User: Which surface of the Streptomyces tetratricopeptide repeat protein does this minibinder cover?

Target: MAPPLAHSASAGLARQIDALVAEFPAAAAEVSVADLLDDIGMLNHYLQYIAEHMQERFANPDDVGLVERTTLCETAEAAGQIAQAQHHLTTALTYMTSGFRKELMLHSHPHLADDPGLALTIATEKYGEAADRLRKASHWLDSTARTGQRPSTAPPRPRSSPAASTLPARR

Starting binder: MSLSALIFEFQMFLDSGNPSKEEIRAYAREILAAIAKTPHLTRRDKKIKTRLEIVLAHGGSMTAEEMIEEINA

Folding the sequences together gives this model.
């Protein structure tokens, strides 16, 4: 059985998301369908990775402590943001591919038949919206990594051994 | 497994612990082999291809950390 999403894995995924966003096109001239599809595919890998690791944790939810439940909630928030980013990029794809469904697109997107540069401009805006969502996802994953590194705040076990009670006195 | 999935797994591998030089080189060869079978490379594919070629050409003189820095450059 694969281990649960490790704290270092959450930080690693956050770094991969940040690196992906850093390479997003900032101008219409940089947008291409091939790269857009590749970016959508990468978001799919992130979601698959998260889902597989969360599924393993839900197999036995009664054994999941407070810290781990908190990290699962934060991971679910990150997944939600990634899914919204993917929606923005797939919306960009519909604008970029508008020509082969021209009669339906003219009803929904009347300007695309007359201005291919408009589709690229809209796709660039969708990349910006996706980037905003992915930065939020990255922040949630970083929060998950920090939460998972914190020690348990469970009450101290009662001391039952005199030898074990030699903890240093506070100043 | 798709090239993009292999690249994602590699990226997570590099972030997950203490990858050895030998492990990095083995992954690099696998990715370059997959790239060689791919007829149309994206911008990301071309970038990582160049980085992995540098790592394999100079790997005898690089630490694992230097290899990771080159791959992420």
């Amino acid at each position: 059985m694969a281990p649960p999403l490790a704290h270092s894995a959450s930080a690693g995924l956050a770094r991969q998301i940040d690196a992906l966003v850093a390479e997003f096109p900032a101008a219409a001239a940089e947008v291409s369908v091939a790269d857009l599809l590749d970016d959508i595919g990468m978001l799919n890998h992130y979601l698959q990775y998260i889902a597989e690791h969360m599924q393993e944790r839900f197999a036995n939810p009664d054994d999941v402590g407070l810290v781990e439940r908190t990290t699962l909630c934060e991971t679910a928030e990150a997944a939600g943001q990634i899914a919204q980013a993917q929606h923005h990029l797939t919306t960009a794809l519909t604008y970029m591919t508008s020509g082969f469904r021209k009669e339906l697109m003219l009803h929904s997107h009347p300007h695309l038949a007359d201005d291919p540069g408009l589709a690229l401009t809209i796709a660039t805006e969708k990349y910006g919206e996706a980037a905003d969502r992915l930065r939020k996802a990255s922040h949630w994953l970083d929060s998950t990594a920090r939460t998972g590194q914190r020690p348990s705040t469970a009450p101290p076990r009662p001391r039952s051994s005199p030898a074990a009670s030699t903890l240093p006195a506070r100043r | 497994m798709s090239l993009s999935a292999l690249i994602f797994e590699f990226q997570m591998f590099l972030d997950s612990g203490n990858p050895s030089k030998e492990e990095i080189r083995a992954y690099a060869r696998e990715i370059l082999a997959a790239i060689a079978k791919t007829p149309h490379l994206t911008r990301r594919d071309k970038k990582i291809k160049t980085r992995l070629e540098i790592v394999l050409a100079h790997g005898g003189s690089m630490t694992a950390e230097e290899m990771i820095e080159e791959i992420n450059a």

Advisor: It covers a helical face where target Leu13, Met42, Tyr46 and Tyr49 form a hydrophobic patch, flanked by Arg15 and the acidic Glu23, Asp35, Asp38 and Asp39. Binder helix 1 lies on the patch, and the start of helix 3 faces the acids. All structures and binding effects here are computed, not measured.

User: Call the best design so far the reference. How does the candidate R44N+K47H compare?

Advisor: Binder Arg44 forms salt bridges with target Asp38 and Asp39 and touches Met42, while binder Lys47 pairs with target Glu23. The mutations are predicted to impair binding. In a shifted pose, Asn44 hydrogen-bonds to both aspartates and His47 hardly reaches Glu23. Losing positive charge beside these acids is the likely cost.

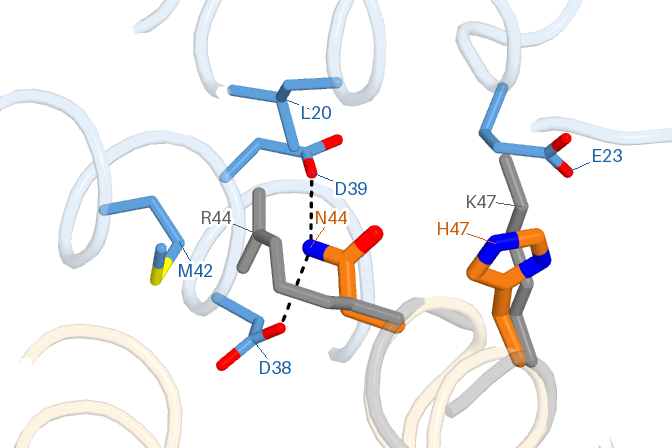
R44N+K47H near target Glu23, Asp38 and Asp39, with old side chains gray, new ones orange and target residues blue. Here and below, any dashes link polar atoms that lie close in one sampled model; a bond that most other predictions lack is treated as absent in the text.

User: What about D15A+R44M?

Advisor: Besides Arg44, this replaces binder Asp15, which touches target Gly12, pairs with Arg15 and hydrogen-bonds to Gln16. Predicted binding is impaired. Ala15 keeps only Gly12, and Met44 turns toward target Leu20 and Glu23. The lost salt bridges may matter, though the mutations' effects cannot be separated.

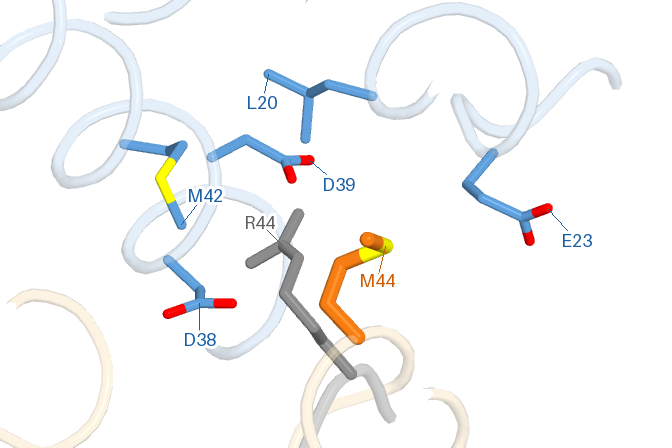
R44M with target Leu20, Glu23, Asp38 and Asp39.

User: And Q11R+R43P?

Advisor: Binder Gln11 rests against target Gln16, and binder Arg43 contacts target Asp35, with a backbone hydrogen bond. This candidate is predicted to impair binding greatly. Arg11 still meets Gln16, but Pro43 only grazes Asp35, and hydrogen bonds elsewhere disappear. Proline has no backbone NH to donate, which may contribute.

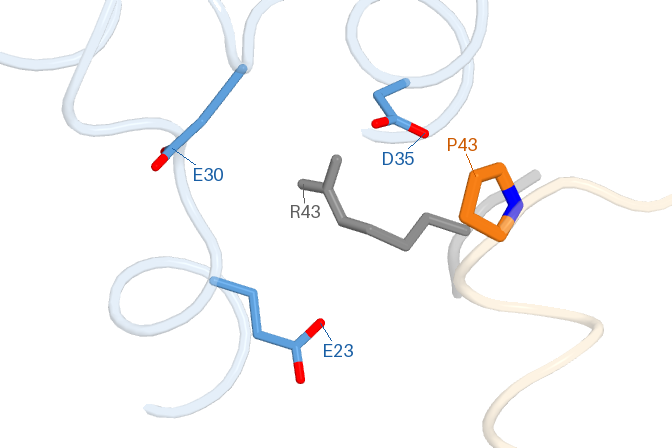
R43P with target Glu23, Glu30 and Asp35.

User: What does Q11L+S16T do?

Advisor: Binder Gln11 lies against target Gln16, while binder Ser16 just brushes target Ser8. The pair is predicted to improve binding and enters the reference. The pose shifts: Leu11 keeps the Gln16 contact, Thr16 settles against target Ser8 and Ala9, and binder Phe8 also reaches Gln16. Added nonpolar surface plausibly improves the fit, through either mutation or both.

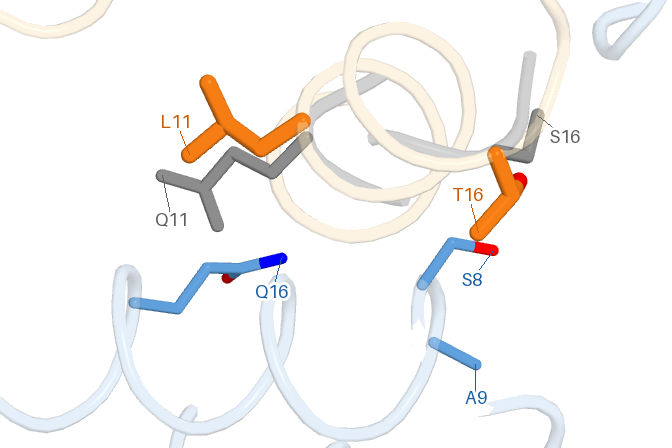
Q11L+S16T with target Ser8, Ala9 and Gln16.

User: How does F8L+R43L fare?

Advisor: Binder Phe8 nestles among target Leu13, Gln16, Met42, His45, Tyr46 and Tyr49; binder Arg43 engages target Asp35 and the Glu23 backbone. The prediction is severely impaired binding. No reliable pose emerges, so the new contacts are unknown. Leucine may underfill the aromatic ring's site, but losing the arginine could also count.

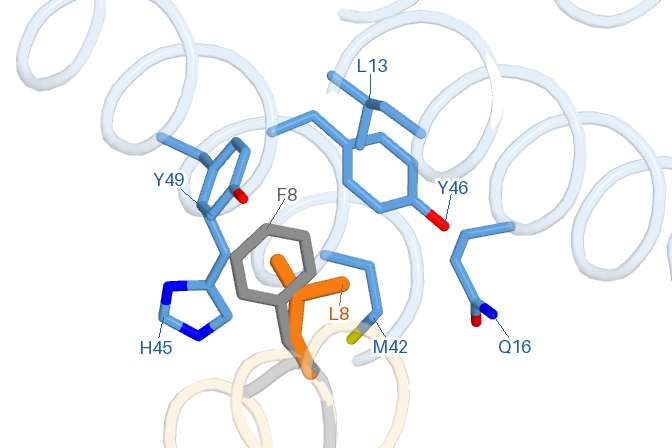
F8L with target Leu13, Met42, His45, Tyr46 and Tyr49.

User: What happens with T42S?

Advisor: Thr42, in a binder loop, sits against target Asp38 and hydrogen-bonds to it. Serine is predicted to impair binding. It retains both interactions, but binder Arg44 loses target Met42, and binder Asn72 loses target Arg15. Threonine's methyl group perhaps steadies the loop.

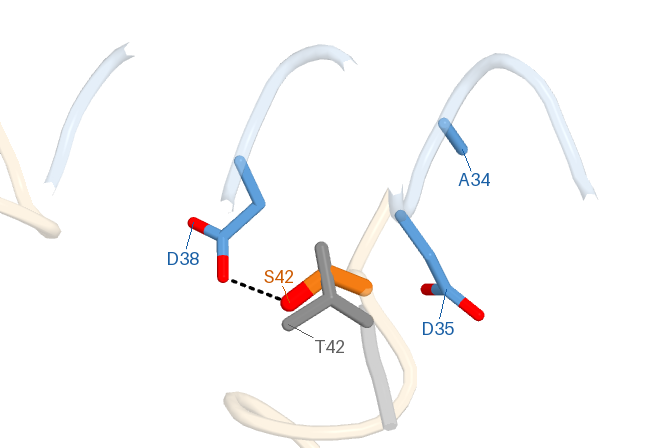
T42S with target Ala34, Asp35 and Asp38.

User: And I48Y?

Advisor: Ile48, in binder helix 3, has no lasting contact with the target. This mutation is predicted to improve binding, so it joins Q11L+S16T in the reference. Tyr48 makes no lasting contact either, leaving the gain unexplained by the interface.

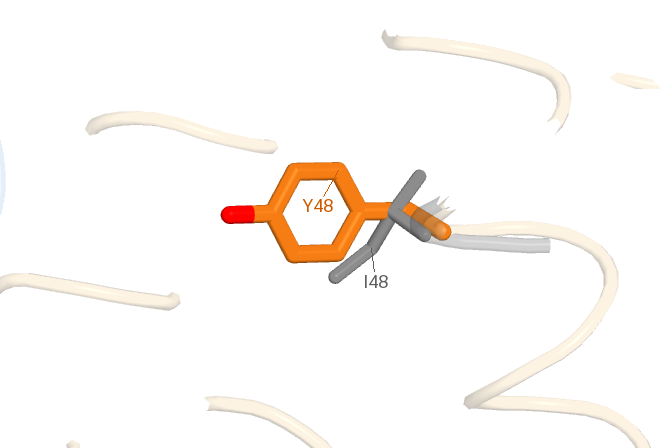
I48Y, with no target residue close enough to draw.

User: What comes of D45Q+G60E?

Advisor: Binder Asp45 sits near the like-charged target Asp38, while binder Gly60 has no steady partner. Predicted binding is essentially unchanged, and the reference stays. Gln45 only skims Asp38, Glu60 finds no partner, and binder Phe8 loses target Met42. Any relief of repulsion seems small or offset.

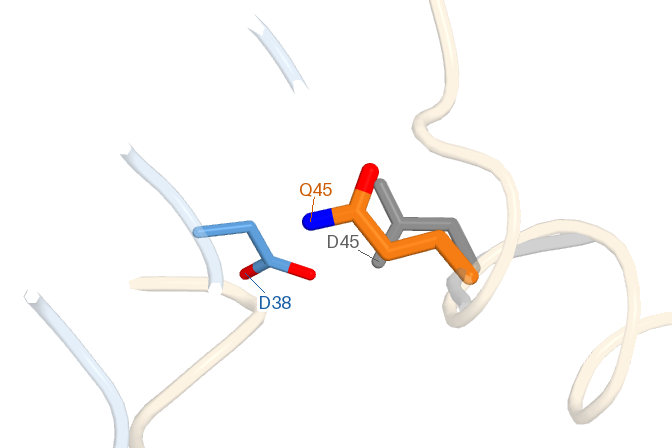
D45Q with target Asp38.

User: How about I71L+N72Y?

Advisor: In binder helix 4, Ile71 makes no stable target contact and Asn72 now only grazes target Arg15. Together the mutations are predicted to impair binding. Leu71 stays out of contact, Tyr72 leans on Arg15, and in a shifted pose binder Arg51 pairs with target Glu23. These added contacts do not explain the loss.

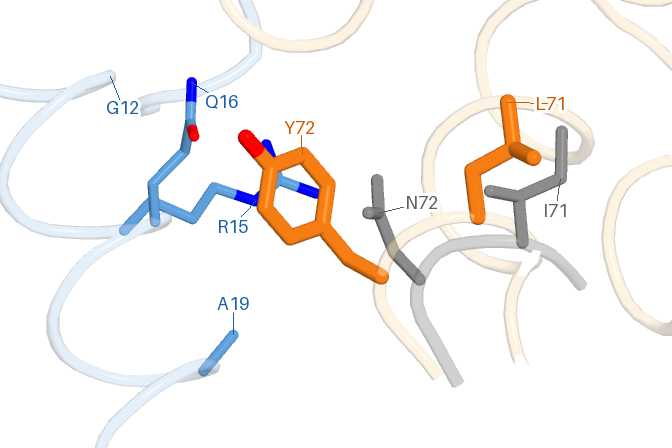
I71L+N72Y with target Gly12, Arg15, Gln16 and Ala19.

User: What does M12F do?

Advisor: Binder Met12 fits against target Ala9, Gly12, Leu13 and Tyr49. A large impairment of binding is predicted. Phe12 keeps Ala9 and Tyr49 but loses Gly12 and Leu13, suggesting that a rigid ring cannot follow the surface as flexible methionine does.

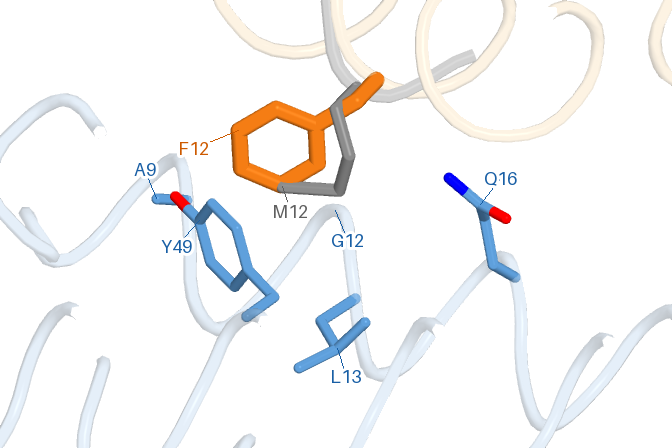
M12F with target Ala9, Gly12, Leu13 and Tyr49.

User: And A5G?

Advisor: Binder Ala5 makes a backbone hydrogen bond with target His45. The candidate is predicted to bind about as well as the reference and is not adopted. Gly5 preserves the bond despite a shifted pose, so the methyl group appears dispensable.

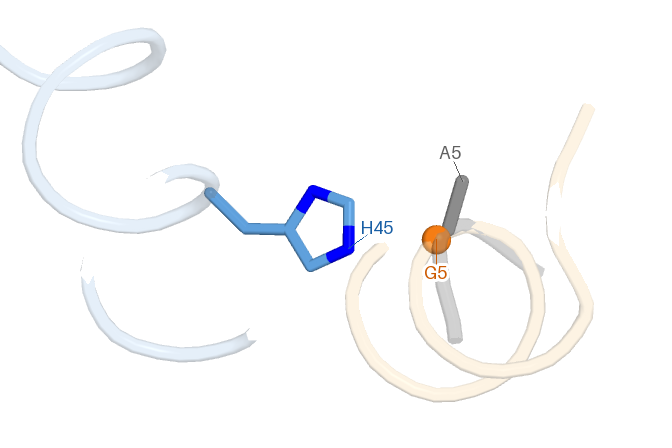
A5G with target His45.

User: What does D15A+R44M do on the current reference?

Advisor: Here binder Asp15 touches target Gly12 and pairs with Arg15, while binder Arg44 only rests on target Met42. Predicted binding holds roughly level, and the reference stands. Ala15 brushes target Ser8 and Gly12, and Met44 meets target Leu20 and Glu23. The pair may cost less than before because Arg44 has no salt bridges left to lose.

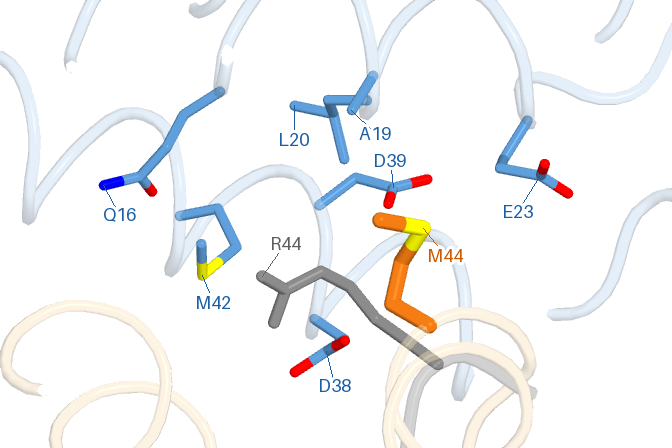
R44M with target Leu20, Glu23 and Met42.

User: How does R44H+K47G compare?

Advisor: Binder Arg44 touches target Met42, and binder Lys47 forms a salt bridge with target Glu23. These mutations are predicted to impair binding sharply. His44 retains Met42, but Gly47 loses contact and the pose moves. Removing the charge pair and putting glycine in a helix are both plausible causes.

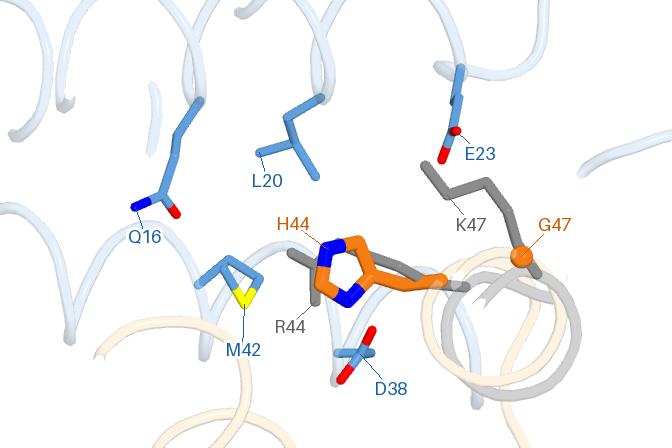
R44H+K47G with target Glu23, Asp38 and Met42.

User: What about G17N?

Advisor: Gly17 lies in a binder loop without a steady target contact. Little change in binding is predicted, so glycine stays. Asn17 also finds no partner, which probably explains the tolerance, although binder Arg43 loses its backbone bond to target Asp35.

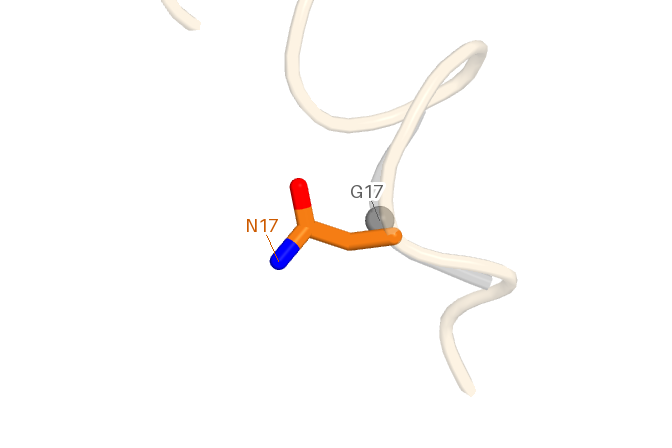
G17N, with no target residue near enough to show.

User: And M12V?

Advisor: Binder Met12 spans target Ala9, Gly12, Leu13 and Tyr49. Valine is predicted to impair binding. It touches only Tyr49, probably being too short to reach across the patch.

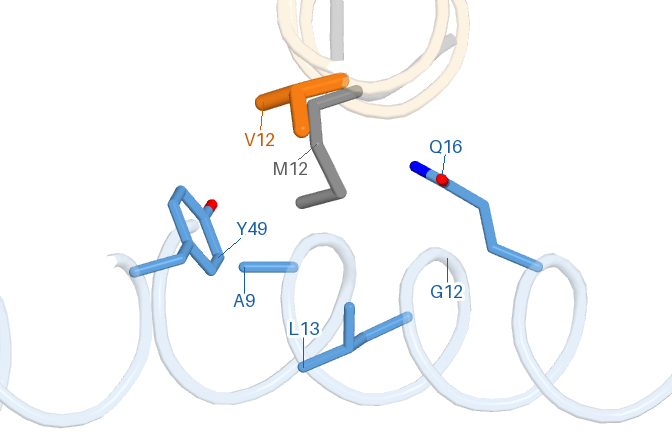
M12V with target Ala9, Gly12, Leu13 and Tyr49.

User: Which design is best overall?

Advisor: The one carrying Q11L+S16T+I48Y. It is predicted to bind far better than the starting design, with a confidently modelled interface.

Final binder: MSLSALIFEFLMFLDTGNPSKEEIRAYAREILAAIAKTPHLTRRDKKYKTRLEIVLAHGGSMTAEEMIEEINA

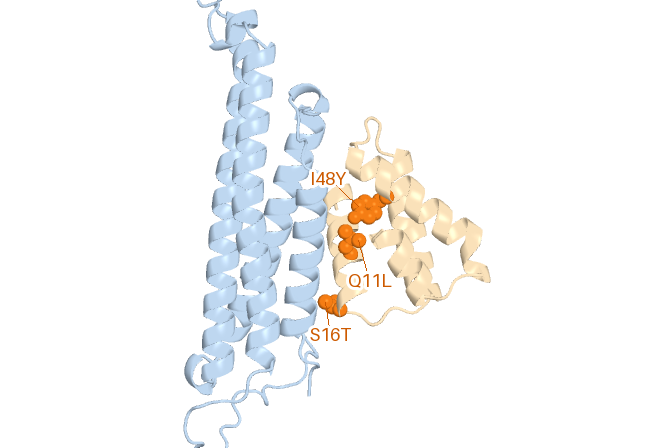
The final complex, with the target pale blue, the binder pale orange and the Q11L+S16T+I48Y side chains as orange spheres.

User: What does this target want from a binder?

Advisor: The predictions favor a closely fitted hydrophobic face on binder helix 1. Phe8 occupies the central patch, and flexible Met12 does better than either phenylalanine or valine. Leu11 and Thr16 help as a pair, beside target Gln16, Ser8 and Ala9.

Along the acidic edge, they favor binder Thr42 against target Asp38, binder Arg43 with its backbone bond to target Asp35, and a positive binder Lys47 opposite target Glu23. The evidence for binder positions 8, 43 and 47 comes only from paired mutations, and the joint value of Asp15 and Arg44 depends on the surrounding design. Binder Tyr48 is preferred to isoleucine despite lacking a steady target contact.

The predictions argue against reshaping the hydrophobic center, trimming binder Thr42 to serine, or combinations that trade the basic residues of helix 3 for proline or glycine. Extra contacts at the rim do not by themselves mean better predicted binding.